# Side-chain changes in a minibinder against a peptidase M24 domain

The target is a peptidase M24 domain-containing protein from Planctomycetota, possibly a single domain of it. The site is a largely nonpolar surface of strands, edged by loops and short helices. All structures and outcomes here are computed, with each binding label predicted from a modeled interface rather than measured.

Target sequence: MRDFGGHGTAFEPIVGVGPTAALPHAHAGSRRLSEHPVLLVDWGAVSGQGYRSDLTRVFITGKPTKQIEKVYKTVLMAQQAAIAAIRPGALCSDVDRIARSLIADAGFGRFFGHGLGHGFGLEIHESLRMSPLSQQVFEPGMVITVEPGIYLPEKFGVRIEDDVLVTPTGCEVLTSVPREFEQSIVGVLA

Starting binder sequence: MTREEVDEILGANPENLVAFVRLTGDLTADEVARFVREARRRGRTNLGALIEVIRELIAEARRQ

In the starting design, a 64-residue helical protein, helix 1 lies along target Ala45, Ser53 and Leu174, and helix 2 covers target Leu39, Phe59 and Val186. The next loop and helix 3 follow target Ala28 to Leu33, while helix 4 reaches target Trp43. Each candidate carries changes to the incumbent, the best binder so far, and is compared with it.

## 1. Arg3Phe/Leu17Ile

Arg3Phe/Leu17Ile is computed to be unfavorable, and the starting design stays. In helix 1, Arg3 forms a salt bridge with target Glu172 and a hydrogen bond to the backbone of target Val173, neither of which phenylalanine can supply. In helix 2, Leu17 rests on target Phe59 and Val177, where isoleucine's branch near the backbone may fit poorly. The candidate has no reliable modeled pose, and either change could be responsible.

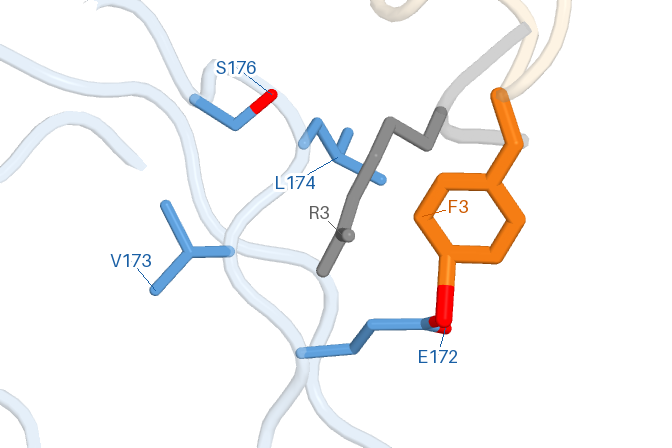
Arg3Phe beside target Glu172, Val173, Leu174 and Ser176, with the old side chain gray, the new one orange and target residues blue. In every panel, a dashed line is a polar contact in that particular model; only those that persist from model to model count as bonds in the text.

## 2. Val6Ala/Leu27Pro

Val6Ala/Leu27Pro is about neutral in the calculation and is not kept. Shortening Val6 in helix 1 preserves contact with target Leu174 but gives up Thr175. In the loop after helix 2, Pro27 retains the backbone hydrogen bond to target Leu33 and also packs against it. Small gains and losses may cancel.

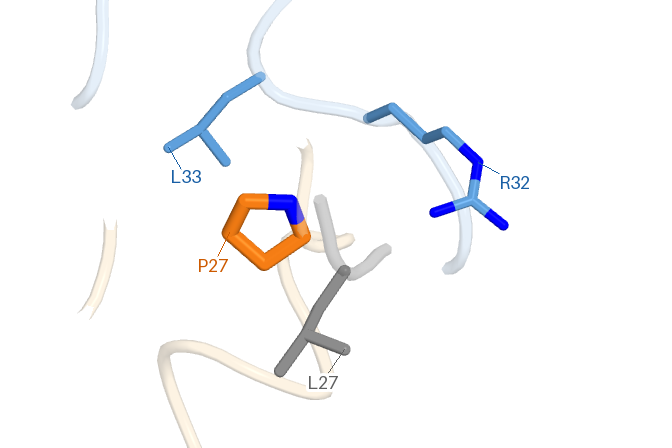
Leu27Pro next to target Arg32 and Leu33.

## 3. Leu10Val/Gly25Pro

With Leu10Val/Gly25Pro, the binder is less likely to bind, by the model, and the incumbent stands. No dependable pose emerges. Leu10 in helix 1 reaches target Ser53 and Leu55, a distance valine may not span. Gly25, at the end of helix 2, only grazes target Leu33, Ser34 and Leu189, but proline there removes a backbone NH and could distort the helix.

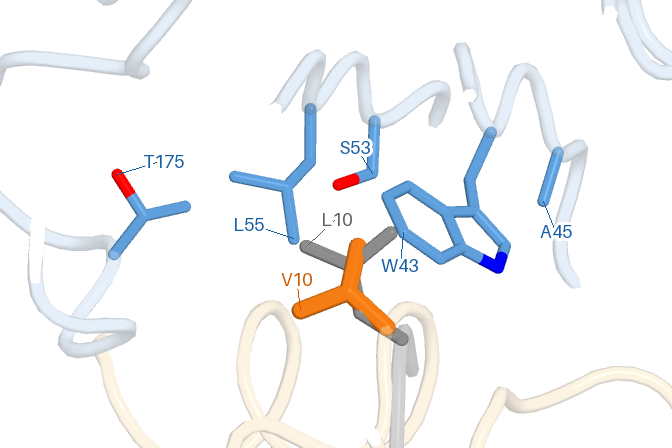
Leu10Val among target Trp43, Ala45, Ser53, Leu55 and Thr175.

## 4. Asn13Ser/Gly25Ala

The calculation favors Asn13Ser/Gly25Ala, which becomes the incumbent. Loop position 13 has no persistent target contact before or after. Where glycine lay loosely, Ala25 hydrogen-bonds through its backbone to target Leu33 and Ser34 and packs against target Val188. Binder Arg22 also gains a hydrogen bond to the backbone of target Gly187. Alanine plausibly steadies the helix end while adding a small nonpolar contact, although its effect is not separated from that of Ser13.

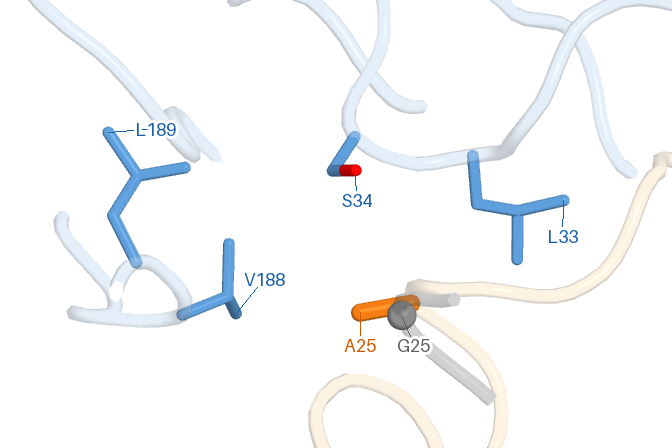
Gly25Ala with target Leu33, Ser34, Val188 and Leu189.

## 5. Leu10Trp/Asp30Gln

Leu10Trp/Asp30Gln is strongly disfavored by the calculation and is dropped. In the incumbent, Leu10 touches target Trp43 and Ser53 and makes a backbone hydrogen bond to Trp43. Tryptophan loses that bond but spreads onto target Gly44, Ala45, Asp54 and Leu55 and hydrogen-bonds to Ser53. Gln30, in helix 3, trades aspartate's side-chain bond to the backbone of target Gly29 for one to Ala28.

Elsewhere, binder Ile9 leaves target Ala45 and binder Arg22 loses its bond to target Gly187. The bulky ring may displace its neighbors, so broader contact at one position need not improve the whole interface.

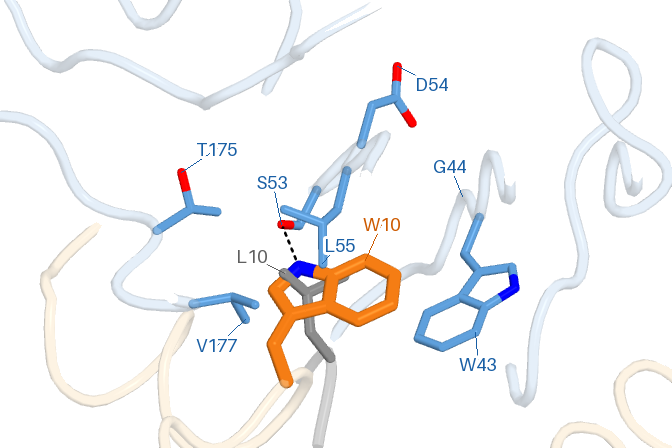
Leu10Trp against target Trp43, Gly44, Ser53, Asp54 and Leu55.

## 6. Arg40Met/Asn46Arg

Arg40Met/Asn46Arg makes the binder much less likely to bind, by the model, and is set aside. Arg40 in helix 3 lies against target Trp43 and donates a hydrogen bond to the backbone of target Gly44. Methionine preserves the packing but has no side-chain donor. In the following loop, Asn46 brushes target Trp43, whereas Arg46 finds no lasting partner. The missing bond is a plausible cost, though Arg46 may contribute.

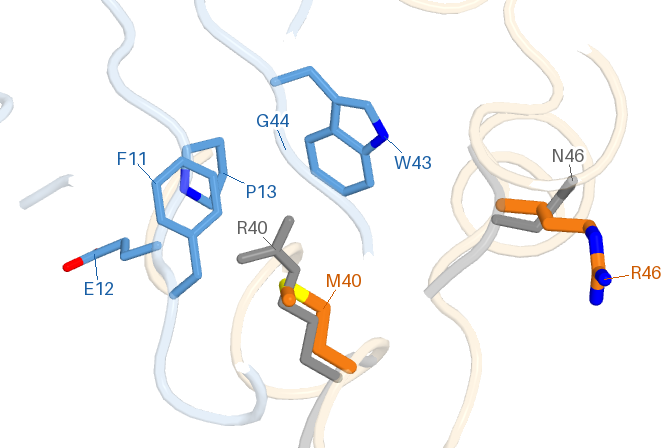
Arg40Met/Asn46Arg near target Phe11, Pro13, Trp43 and Gly44.

## 7. Leu27Val/Ala29Ile

Leu27Val/Ala29Ile is computed to be highly unfavorable and is not retained. The model cannot place this candidate with confidence. In the incumbent, the backbone of Leu27 bonds to target Leu33, and that of Ala29, at the start of helix 3, bonds to target Gly29 and Arg31. Both replacements are β-branched, putting bulk beside the main chain, which could disturb this close pairing.

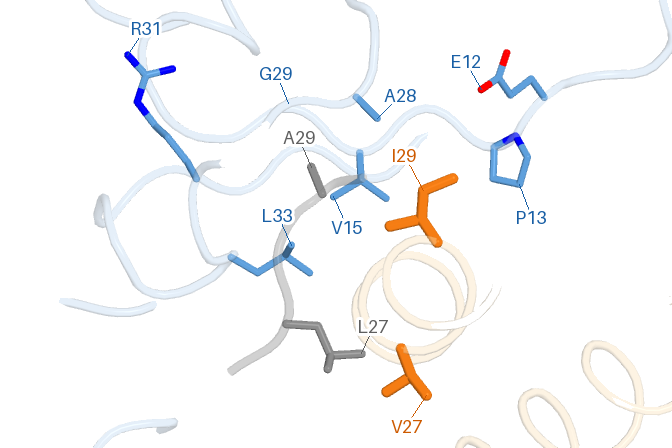
Leu27Val/Ala29Ile laid onto the earlier design's pose, near target Val15, Ala28, Gly29, Arg31 and Leu33.

## 8. Asp26Asn/Thr28Asp

The calculation strongly disfavors Asp26Asn/Thr28Asp, leaving the incumbent in place. Both positions lie in the loop before helix 3. Asn26 keeps the backbone hydrogen bond to target Arg32 but removes a negative charge near it. Thr28 packs against target Ser30 and Arg31, while Asp28 reaches only Ser30. Farther away, binder Leu10 loses hold of target Trp43. The binder may shift as a whole, and moving the charge toward target Arg31 yields no salt bridge.

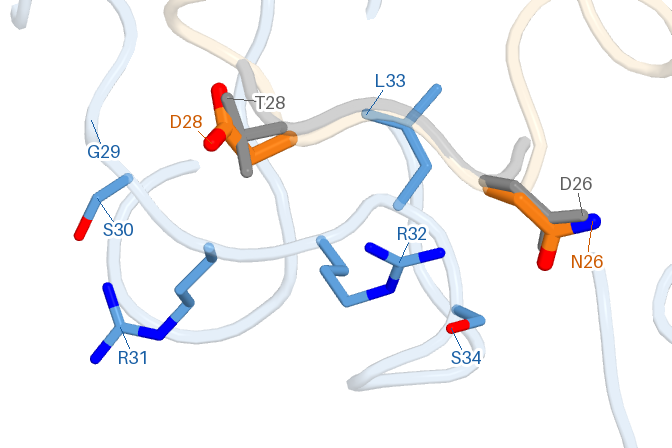
Asp26Asn/Thr28Asp along target Gly29, Ser30, Arg31, Arg32 and Leu33.

## 9. Arg22Ala/Arg37Gln

Arg22Ala/Arg37Gln is far less likely to bind, by the model, and is discarded. Alanine in helix 2 cannot replace the hydrogen bond from Arg22 to the backbone of target Gly187. In helix 3, Arg37 has no stable contact in the incumbent, and Gln37 gains a hydrogen bond to target Glu12. That gain appears insufficient against the losses, which also include binder Leu10's contacts with target Trp43.

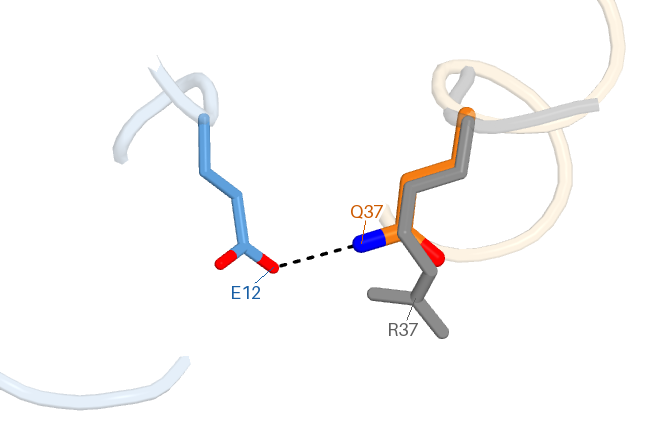
Arg37Gln beside target Glu12.

## 10. Leu10Gln/Leu17Ser

For Leu10Gln/Leu17Ser, the computed effect is very unfavorable, so the incumbent continues. No trustworthy pose is found. Leu10 sits against target Trp43 and Ser53, and Leu17 against target Phe59 and Val177. Polar replacements probably shed hydrophobic packing and incur a cost for burying groups that water would otherwise satisfy.

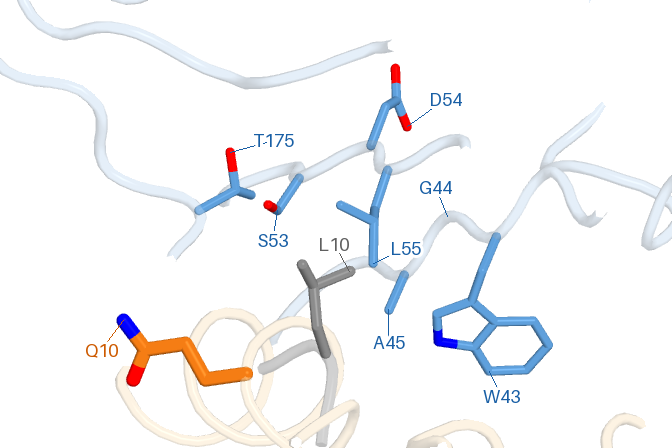
Leu10Gln laid onto the earlier design's pose, among target Trp43, Gly44, Ala45, Ser53 and Leu55.

## 11. Ile9Leu/Pro14Gln

Ile9Leu/Pro14Gln is computed to be favorable, and both changes carry forward. In helix 1, Leu9 keeps isoleucine's contacts with target Ala45 and Ser47 and adds Val46. At the start of helix 2, Pro14 touches only target Pro178, whereas Gln14 also lies along Val177 and hydrogen-bonds to the backbone of target Gln183. Leucine's more distant branch and glutamine's long, polar-tipped side chain both seem to extend the binder's reach, and either could account for the gain.

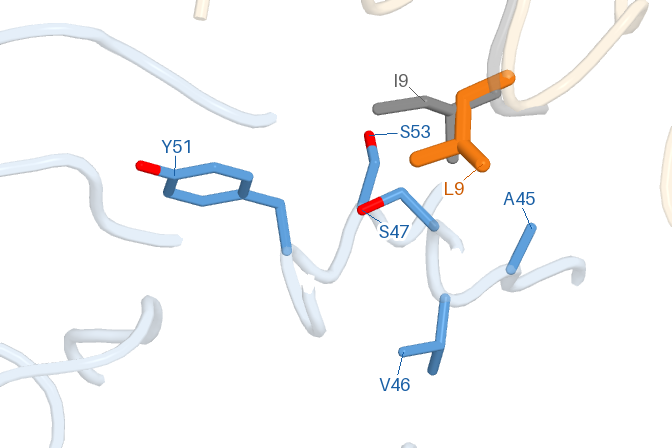
Ile9Leu against target Ala45, Val46, Ser47, Tyr51 and Ser53.

## 12. Ser13Tyr/Leu27Asp/Val36Asp

Ser13Tyr/Leu27Asp/Val36Asp is heavily disfavored by the calculation and goes no further. Its placement on the target is uncertain. Tyrosine adds bulk where Ser13 just skims target Val177. The aspartates put charge at Leu27, whose backbone pairs with target Leu33, and at Val36 in helix 3, which packs against target Ile14. Charge in these nonpolar surroundings could upset either the interface or the binder's fold.

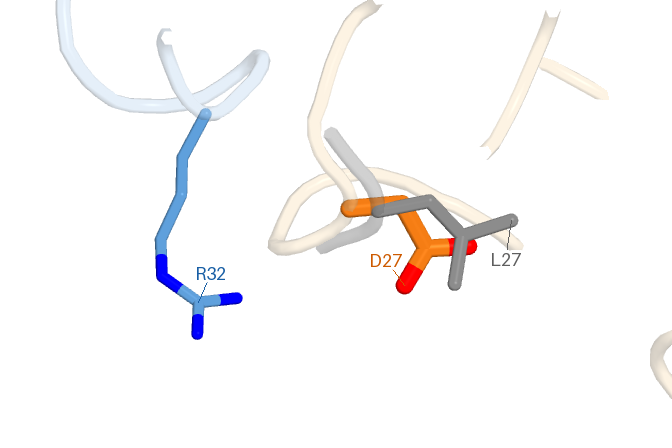
Leu27Asp near target Arg32.

## 13. Phe20Leu/Thr24Val

Phe20Leu/Thr24Val is about as likely to bind as the incumbent, by the model, and is not adopted. Both changes are in helix 2. Phe20 packs against target Val15, while the smaller leucine only brushes target Val41. Val24 turns threonine's marginal contact with target Leu33 into proper packing. This may offset the lost ring and the loss of binder Ala29's backbone bonds to target Gly29 and Arg31.

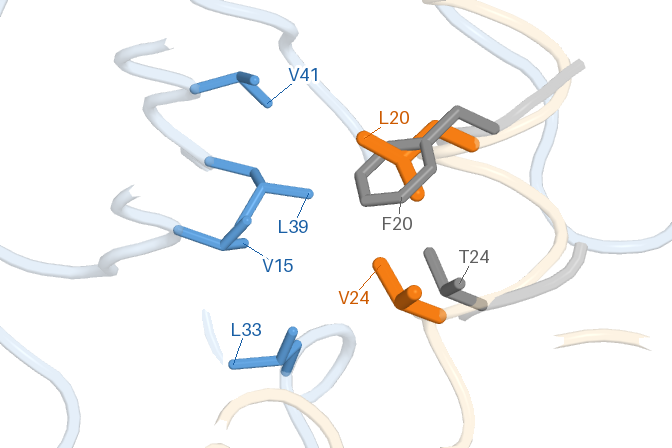
Phe20Leu/Thr24Val with target Val15, Leu33, Leu39 and Val41.

## 14. Phe20Leu/Thr24Asn

Phe20Leu/Thr24Asn is computed to be sharply unfavorable, and the incumbent holds. There is no credible pose from which to read contacts. This candidate differs from the previous one only at position 24, so with Leu20 present, asparagine is predicted to be much poorer than valine. Its polar amide probably suits target Leu33 less well than the methyl-bearing side chains of threonine and valine.

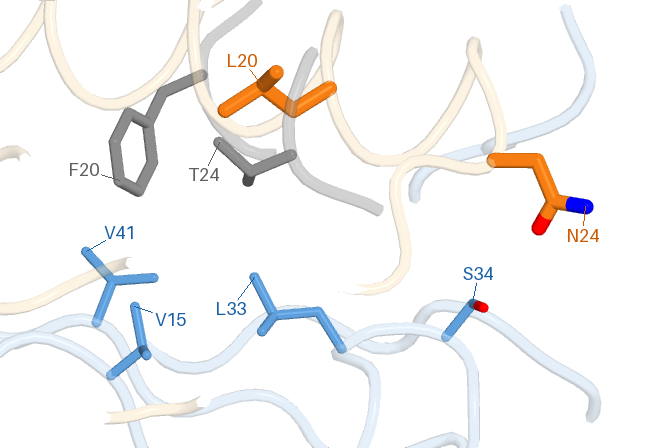
Phe20Leu/Thr24Asn laid onto the earlier design's pose, near target Val15, Leu33, Ser34 and Val41.

## 15. Arg3Glu/Asp30Leu

The calculation disfavors Arg3Glu/Asp30Leu, and neither change is kept. Glu3 still touches target Leu174, but it loses arginine's bond to target Val173 and replaces the salt bridge to target Glu172 with a close approach of like charges. Leu30 retains the main-chain bond to target Gly29 but loses aspartate's side-chain bond and its packing against target Ala28 and Gly29. Repulsion and a looser hold on the loop may both contribute.

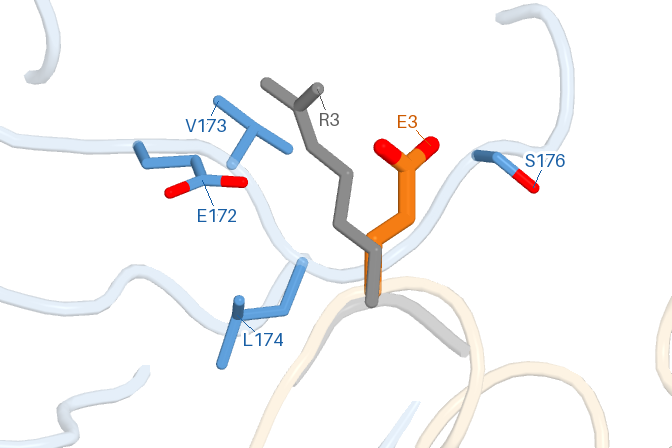
Arg3Glu beside target Glu172, Val173, Leu174 and Ser176.

## 16. Arg3Lys/Ala29Leu/Leu50Ala

Arg3Lys/Ala29Leu/Leu50Ala is more likely to bind, by the model, and becomes the incumbent. Lys3 stays positive and packs against target Glu172 and Leu174, though without arginine's salt bridge or hydrogen bond. Leu29 gives up alanine's contacts with target Ala28 and Gly29, keeps the backbone bond to Arg31, and reaches target Val15 and Leu33. Unlike the isoleucine tried earlier, leucine branches away from the backbone, which may let it fill this nonpolar space.

In helix 4, Ala50 still touches target Trp43, as leucine did. Binder Thr45 gains a backbone bond to Trp43, while binder Leu10 loses its contacts with that residue. No single change can be credited.

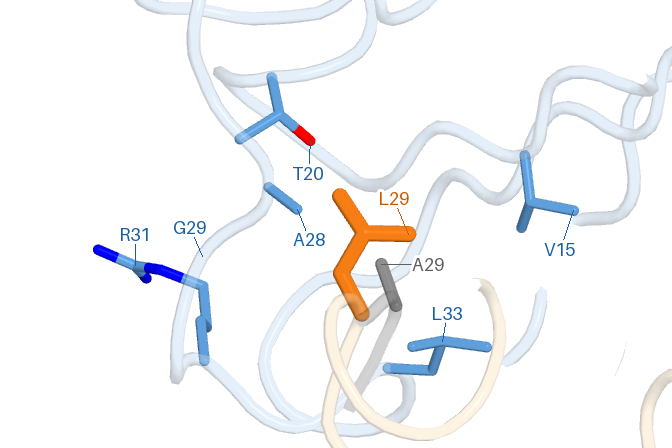
Ala29Leu among target Val15, Ala28, Gly29, Arg31 and Leu33.

## What the predictions favor

The best design is candidate 16, which carries Arg3Lys/Ile9Leu/Asn13Ser/Pro14Gln/Gly25Ala/Ala29Leu/Leu50Ala. It has a confidently modeled interface and is predicted to be far more likely to bind than the starting design.

Final binder sequence: MTKEEVDELLGASQENLVAFVRLTADLTLDEVARFVREARRRGRTNLGAAIEVIRELIAEARRQ

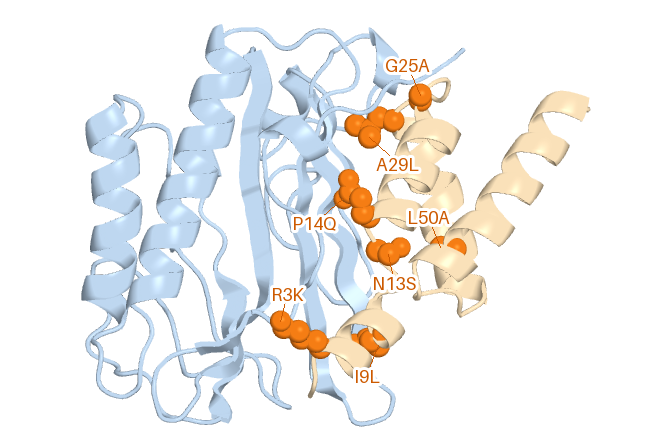
The whole final complex, with the target pale blue, the binder pale orange and side chains that differ from the start as orange spheres.

Because changes come in groups, the preferences at individual positions are inferences. The predictions favor nonpolar side chains across the center of the site: binder Leu9 on target Ala45 to Ser47, Leu10 on target Gly44 and Ser53, Leu17 and Val21 on target Phe59, and Phe20 and Leu29 on target Val15. They also favor close backbone pairing between binder positions 25 to 30 and target Gly29 to Ser34, with a small alanine at 25 and aspartate retained at 26 and 30.

At the edges, long hydrogen-bond donors suit exposed target backbone, with binder Gln14 reaching target Gln183, Arg22 reaching Gly187 and Arg40 reaching Gly44. Binder position 3 appears to prefer a positive side chain near target Glu172, although a salt bridge is not required.

The calculations argue against replacing binder Leu10 or Leu17, or removing Arg22 or Arg40. They likewise discourage proline at 25, asparagine at 24, β-branching at 27 and 29 together, and negative charge at binder positions 3, 27, 28 or 36.